# A minibinder against a VOC domain-containing protein from Intestinibaculum porci

The binder covered a stretch of β-sheet and adjoining loops on the target, a VOC domain-containing protein from Intestinibaculum porci. This surface mixed aliphatic and aromatic side chains with polar and charged ones. All structures and binding outcomes here came from computational prediction, and none was measured in an assay.

Target sequence: MTEHIVYVHDPKAMKAYYTDKLGFTLLAEREGPRYVLGFENTPIRIVLASRHLATDPKQANEMPSLLLKVKDIHKVYNTMRDRGVVVSDLFELGDMKTFNFADGENHYMACWQR

Starting binder, 69 residues: MYKYARVTIDNKTTYKVKLEDLLEFIQIIKNFAKFMGRDKNLKISFLLTDDDEEEDEGVLYLKIFAKEQ

Modelled complex:
């Protein structure tokens, strides 16, 4: 199980952004607070933590290097765009497709489909 | 010839792709790095393998909450 810690200015607001805009499920709340987000059938976890919990200033400014594999990238793309998520254009490479998106504090991730 | 490439980004997340898809997957990573802007460098490594032992690839479904009308 891979945890990607994202240091944010407003953990409570970002928890709501991830659940309401990006479709993540809140899986756990840890001390701090630290909100563990993910999906039931995936090993990937995002941990939202306040920036003051970072032990190194570089960690507080790190962006996740996370590419999320999805089954229906057009549906995900259209849904995120319709919800006001900042998205790139959908990019096609042979049979593969991808787009990039930002969370509510401009942390960038990608979705891709084979 | 090998079946798969295991691609690791920033020594953290590993993705398994068919070898025939490797070049396209590298382009996806390059596009992602470009979108992230100037302050992000991605470290990419890969290992060629025939290993078919793979758990769920972490496929995501975005839940769509629509009210029936």
């Amino acid at each position: 199980m891979t945890e990607h810690i994202v240091y944010v200015h407003d953990p409570k607001a970002m928890k709501a952004y991830y659940t309401d805009k990006l479709g993540f499920t809140l899986l756990a709340e840890r001390e701090g607070p630290r909100y563990v987000l993910g999906f039931e059938n995936t090993p990937i976890r995002i941990v939202l933590a306040s920036r003051h919990l970072a032990t190194d200033p570089k960690q507080a400014n790190e962006m996740p290097s996370l590419l999320l594999k999805v089954k229906d990238i057009h549906k995900v793309y259209n849904t995120m765009r319709d919800r006001g998520v900042v998205v790139s254009d959908l990019f096609e490479l042979g049979d593969m497709k991808t787009f990039n998106f930002a969370d509510g504090e401009n942390h960038y991730m990608a979705c891709w489909q084979r | 010839m090998y079946k798969y490439a295991r691609v690791t980004i920033d020594n953290k997340t590993t993705y398994k792709v068919k070898l025939e898809d490797l070049l396209e997957f590298i382009q996806i990573i390059k596009n992602f790095a470009k979108f992230m802007g100037r302050d992000k460098n991605l470290k990419i490594s890969f290992l060629l393998t025939d290993d078919d032992e793979e758990e769920d690839e972490g496929v995501l479904y975005l839940k769509i909450f629509a009210k029936e009308q």

The binder's helix 1 lay across target residues Leu67, Met96, Tyr108 and Trp112, with strand 2 alongside and strand 4 reaching toward the target's Phe39 and Lys71. Each mutant was built on, and compared with, the best design up to that point, called the current lead.

## Binder strands and loops

D10S+E57K changed two binder loops. Asp10 had hydrogen-bonded to the target's Ser65, while Glu57 had no stable partner. The model suggested that the pair lowered affinity, and it was dropped. The mutant could not be placed reliably, so neither mutation could be singled out.

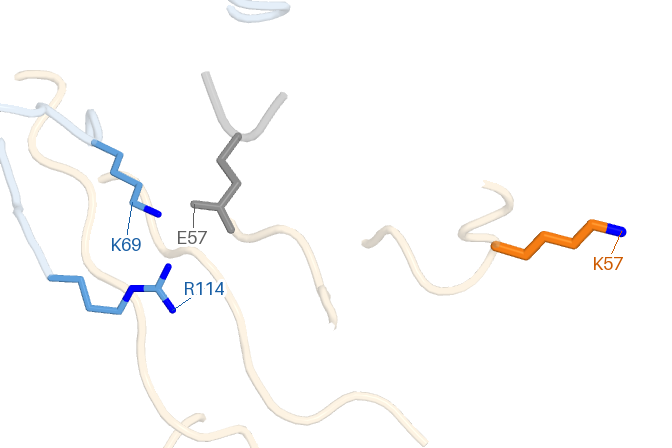
E57K overlaid on the earlier pose near target Lys69 and Arg114, with the old side chain gray, the new one orange and target residues blue. In every panel, a dashed line is a polar contact in that particular model; a bond that most other predictions lack is treated as absent in the text.

K12I removed a strand 2 lysine that formed a salt bridge with the target's Glu62. Predicted binding resembled that of the current lead, which stayed. The binder took a different pose, with Ile12 just grazing the target's Asn61, so the salt bridge seemed dispensable.

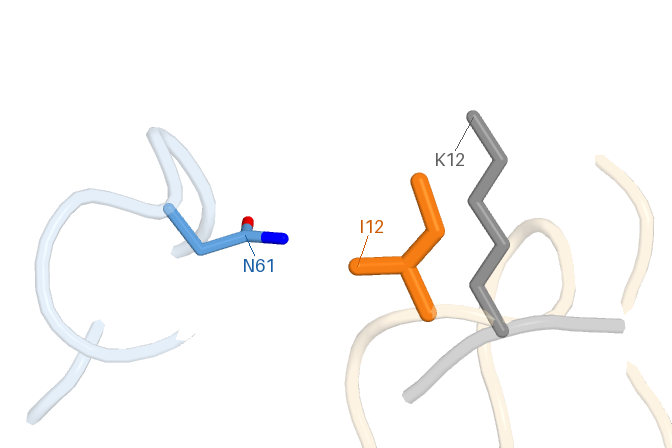
K12I near target Asn61, with the old binder overlaid on the new pose.

In I9T+L60W, binder Ile9 had only brushed the target's Ser65 and Leu67. Leu60 had rested on target Phe39, Thr42 and Leu68 and shared a backbone hydrogen bond with Lys69. Introducing the pair gave looser predicted binding, and it was discarded. No dependable pose emerged, though either the polar threonine or the bulky tryptophan might have disturbed packing.

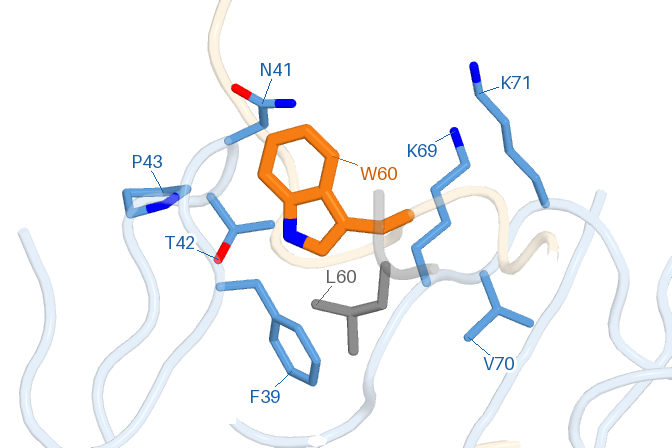
L60W overlaid on the earlier pose, near target Phe39, Thr42 and Lys69.

## Helix 1 and strand 4

M36S shortened a helix residue that had leaned on the target's Met63. This mutant was predicted to bind better and became the current lead. Ser36 met target Tyr108, which binder Phe32 released. Binder Ile9 settled against Ser65 and Leu67, and binder Arg38 hydrogen-bonded to the backbone of target Pro64. The smaller side chain may have let its neighbours seat more closely.

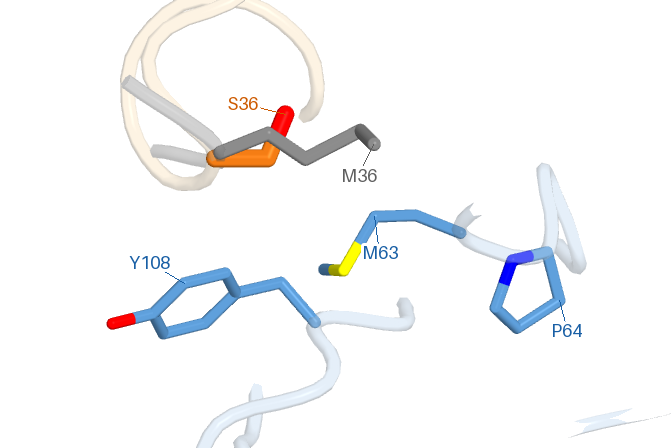
M36S with target Met63, Pro64 and Tyr108.

N31T+L60E replaced binder Asn31, which had skimmed target Phe91, Leu93, Thr98 and Asn100, and Leu60, which now lay against target Leu68 and Lys69. With both applied, binding was expected to strengthen, and they were kept. Thr31 and binder Phe35 gained packing against Phe91, while Glu60 lay against the target's Lys71. The Ser36 and Arg38 contacts just gained were lost. Threonine's methyl group could suit the aromatic ring, and glutamate the nearby lysines, but their contributions were not separated.

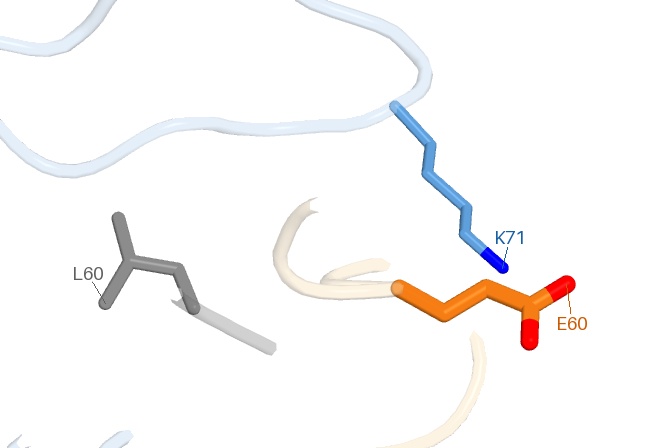
L60E beside target Lys71, with the old binder overlaid on the new pose.

E24D shortened binder Glu24, which had touched target Gly94 and Met96 and hydrogen-bonded to the backbone of Asp95, close to that residue's like charge. The model had the mutant binding much as before, and Glu24 stayed. Asp24 lay against Leu93 and Met96, and binder Glu55 gained a salt bridge to target Lys69. Losing the hydrogen bond may have been offset by that bridge or by less repulsion.

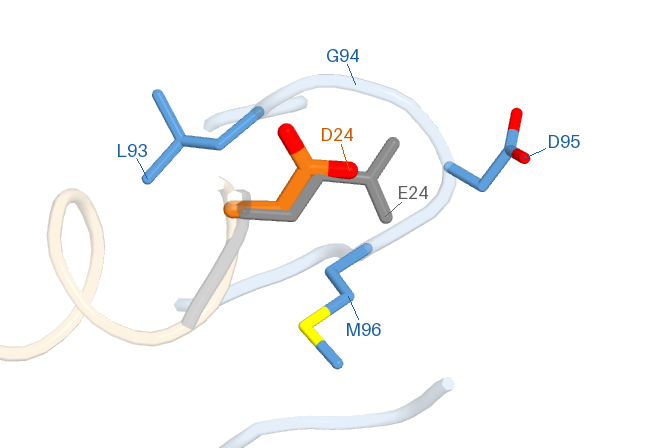
E24D with target Leu93, Gly94, Asp95 and Met96.

I29K+E60A altered binder Ile29, in slight contact with target Leu67, and Glu60, beside target Lys71. The model suggested far lower affinity, and the pair was rejected. The pose was too uncertain to interpret. A lysine in place of a hydrophobic helix residue could have upset the fold, or the glutamate may have been missed.

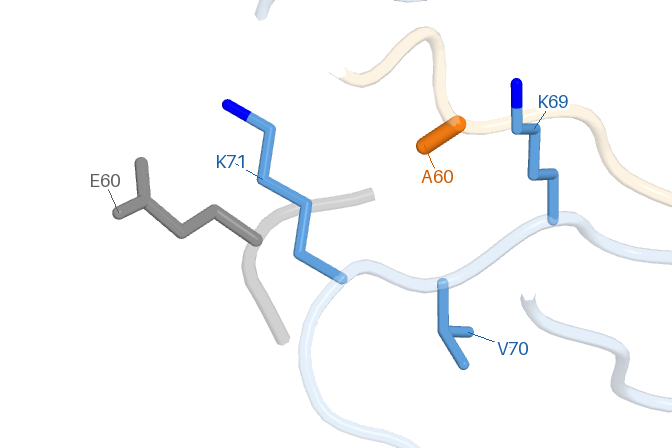
E60A overlaid on the earlier pose, near target Lys69, Val70 and Lys71.

In F25I+V59T, binder Phe25 had sat against target Met96 and Trp112. Val59 had touched target Phe39 and made backbone hydrogen bonds with Lys69 and Lys71. Predicted binding trailed the current lead by a wide margin, so neither was kept. Ile25 held only Trp112, and Thr59 scarcely reached Lys69. Binder Tyr15 gained contacts, but the hydrogen bond from binder Thr13 to target His4 and the salt bridge from binder Glu20 to target Arg114 disappeared. Loosening at several sites together may explain the drop.

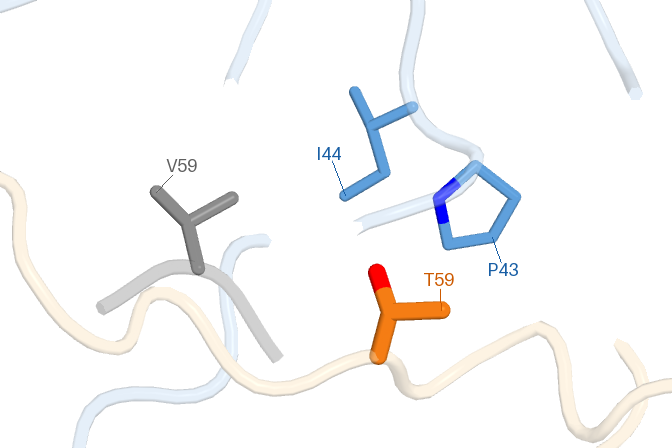
V59T near target Pro43 and Ile44, with the old binder overlaid on the new pose.

E24R+F35Q reversed the charge of binder Glu24, next to target Asp95, and replaced Phe35, which had nestled among target Ser88, Phe91, Asn100 and Tyr108. Introducing them gave much looser predicted binding, and the current lead stood. No trustworthy pose was found. Arginine might have been expected to suit Asp95, making the lost aromatic ring a plausible but unproven cause.

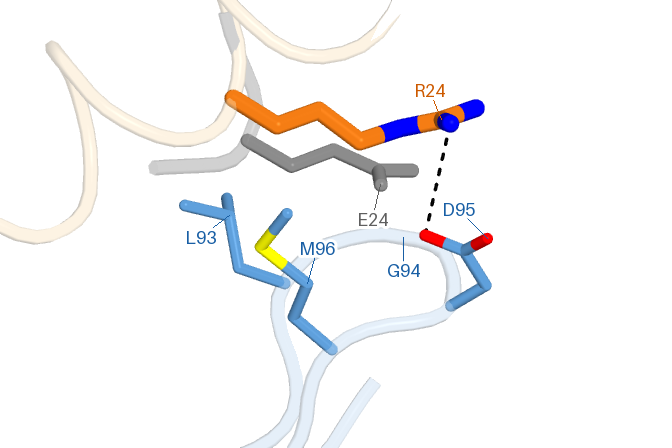
E24R with target Leu93, Gly94, Asp95 and Met96.

I9Q+Y61A changed binder Ile9, again only brushing target Ser65 and Leu67, and Tyr61, which had covered target Phe39, Val76 and Met80. This mutant was predicted to bind worse and was set aside. Gln9 remained marginal and Ala61 made no lasting contact. Binder Phe32 and Ser36 regained Tyr108, while Phe35 lost Phe91. Uncovering the hydrophobic patch under Tyr61 probably contributed.

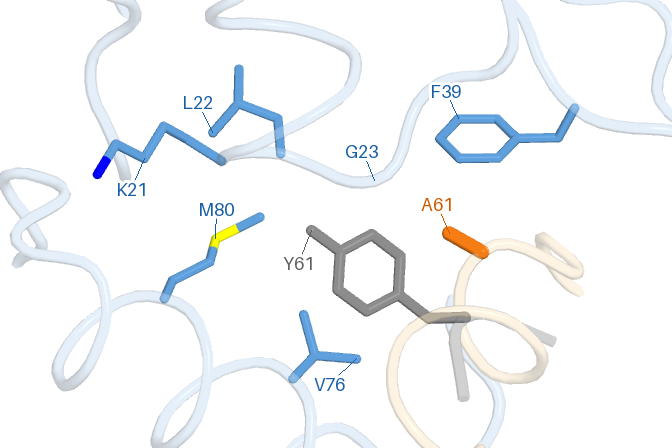
Y61A with target residues including Phe39, Val76 and Met80.

E60W+F65I replaced binder Glu60, against target Lys71, and loop residue Phe65, against target Gly23, Thr79 and Arg83. With these applied, binding was expected to weaken, and they were not retained. Trp60 only grazed Lys69 and Ile65 had no consistent partner. The return of the Ser36 and Arg38 contacts apparently did not make up for those losses.

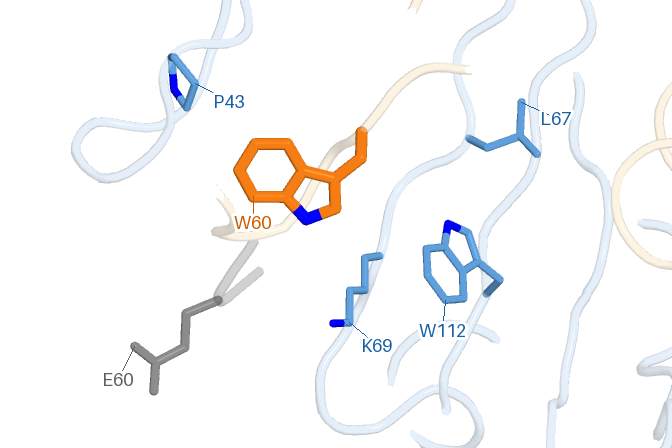
E60W near target Pro43, Leu67, Lys69 and Trp112, with the old binder overlaid on the new pose.

F25Q+I64M changed binder Phe25, on target Met96 and Trp112, and Ile64, on target Gly23 and Phe39. The model had the mutant binding about as avidly as the current lead, which remained. Gln25 held only Trp112, while Met64 added target Val76. Binder Tyr15 traded Leu67 for Trp112. Since Ile25 had also lost Met96, that loss alone seemed unlikely to explain the F25I+V59T result, although Met64 may have compensated here.

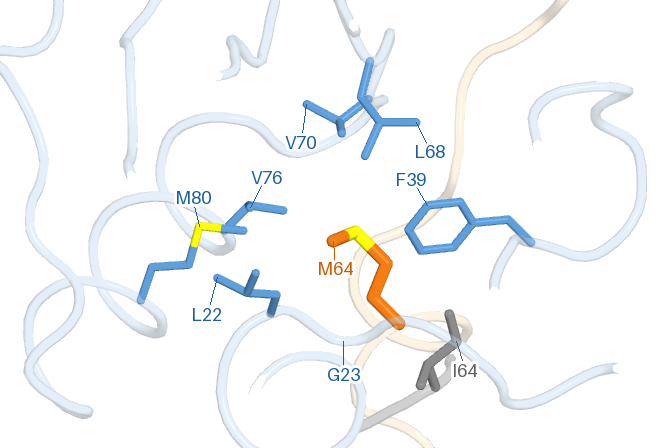
I64M with target residues including Gly23, Phe39 and Val76.

## Helix 1 over the target sheet

In I28V+F35Y, binder Ile28 had contacted target Met96, Thr98 and Trp112, and Phe35 had contacted target Ser88, Phe91, Asn100 and Tyr108. The model suggested higher affinity, and the mutant became the current lead. Both new side chains kept the same partners, so the contacts did not explain the gain.

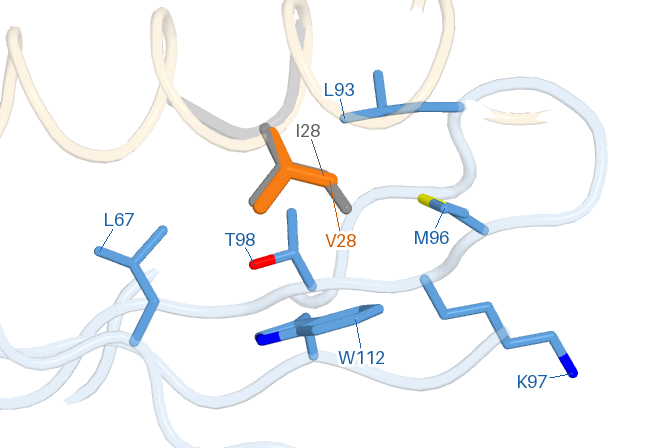
I28V with target residues including Met96, Thr98 and Trp112.

F32D+F46Y replaced binder Phe32, which had lain against target Ser65, Leu67, Met109 and Ala110, and Phe46, which had no stable target contact. Predicted binding surpassed that of the current lead, and both were carried forward. The pose shifted, with Asp32 touching Leu67 and hydrogen-bonding to target Asn100. Binder Ile9 and Lys40 engaged Ser65 and Phe25 reached Leu67, while Val59 lost target Phe39 and Leu68. A smaller, polar residue may have reseated the helix, but an indirect effect of Tyr46 could not be excluded.

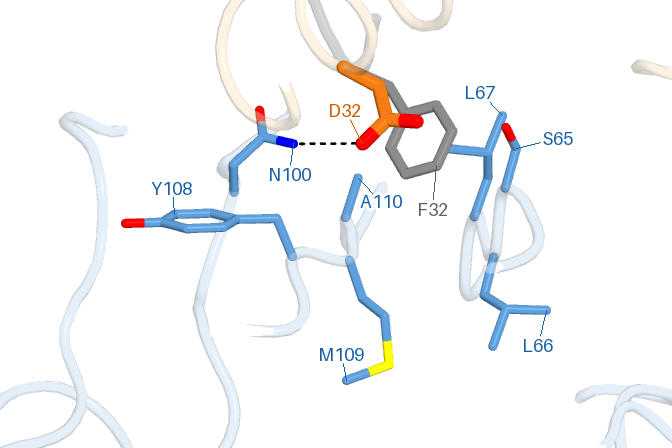
F32D with target residues including Ser65, Leu67, Asn100 and Ala110.

Y35F removed the hydroxyl from binder Tyr35, which sat among target Ser88, Phe91, Asn100 and Tyr108. This reversion gave tighter predicted binding and was kept. Phe35 exchanged Phe91 for target Phe101, and binder Ser36 returned to Tyr108. The plain ring probably fitted the shifted pose better. This also hinted that Val28 had driven the I28V+F35Y gain, though the background had changed since.

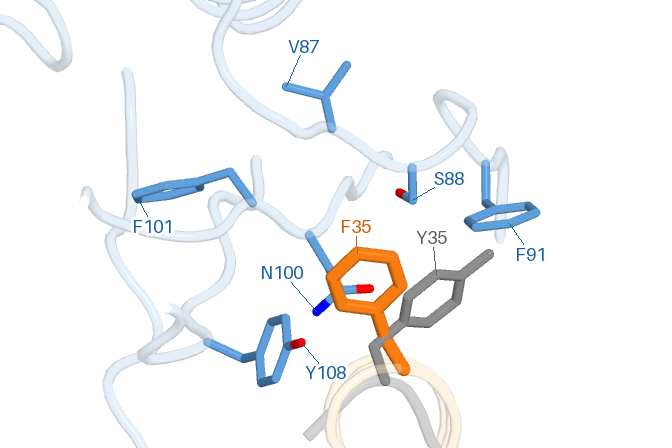
Y35F with target residues including Ser88, Asn100, Phe101 and Tyr108.

## The binder loop beside target Ser65

D10Y enlarged binder Asp10, by then only lightly touching target Ser65. The mutant was predicted to bind far worse and was rejected. Tyr10 made no closer contact, and the pose shifted. Binder Arg38 reached target Met63, but Ile9 lost its packing on Ser65, Thr13 its hydrogen bond to that backbone, and Phe35 its contact with Phe101. The substitution seemed to dislodge neighbouring contacts while adding little itself.

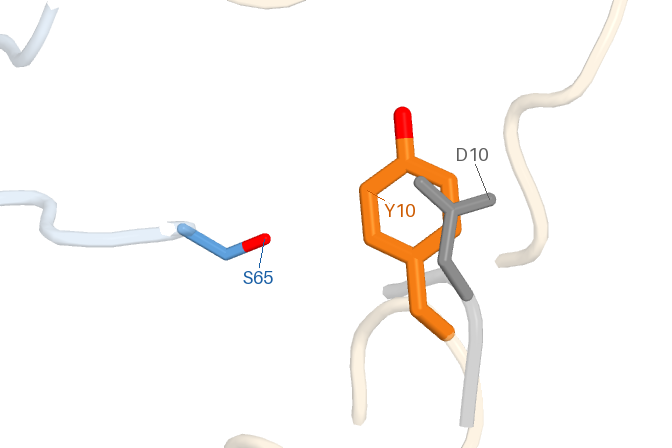
D10Y beside target Ser65.

## What the target wants from a binder

The best design carried I28V, N31T, F32D, M36S, F46Y and L60E. It was predicted to bind far better than the start, with a confidently modelled interface.

Final binder: MYKYARVTIDNKTTYKVKLEDLLEFIQVIKTDAKFSGRDKNLKISYLLTDDDEEEDEGVEYLKIFAKEQ

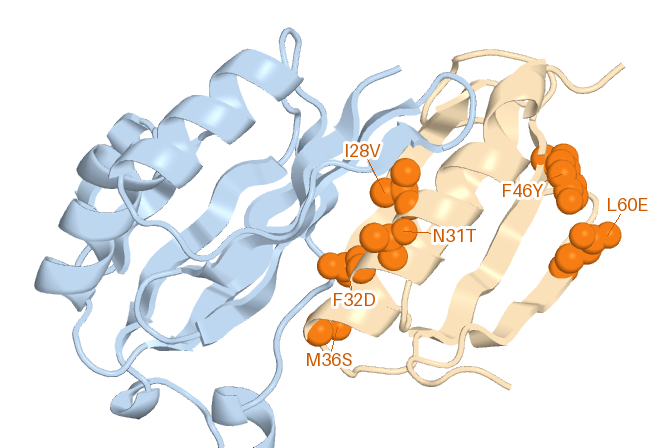
The whole final complex, with the target pale blue, the binder pale orange and side chains that differ from the start as orange spheres.

The predictions favored a helix with nonpolar residues at binder positions 25 and 28, covering target Leu67, Met96, Thr98 and Trp112. Valine sufficed at 28, and glutamine at 25 was tolerated alongside I64M. Position 35 favored an aromatic ring near target Phe101 and Tyr108, with phenylalanine ahead of tyrosine in the final pose. Serine was preferred to methionine at 36. Thr31 and Asp32, the latter bonding to target Asn100, were favored only as parts of double mutants.

Beside the helix, binder Thr13 and Tyr15 hydrogen-bonded to the target backbone at Ser65 and Leu67, Lys40 bonded to Ser65, and Asp21 paired with target Arg114. Positions 12 and 24 were more forgiving, accepting isoleucine and aspartate respectively.

The clearest thing to avoid was tyrosine at binder position 10. Predicted binding also fell in double mutants that put polar residues at 9, 29, 35 or 59, put tryptophan or alanine at 60, or removed the aromatic rings at 61 or 65. Those warnings were less certain, because no such mutation was tested alone and the segment from 59 to 65 lay outside the final confident interface.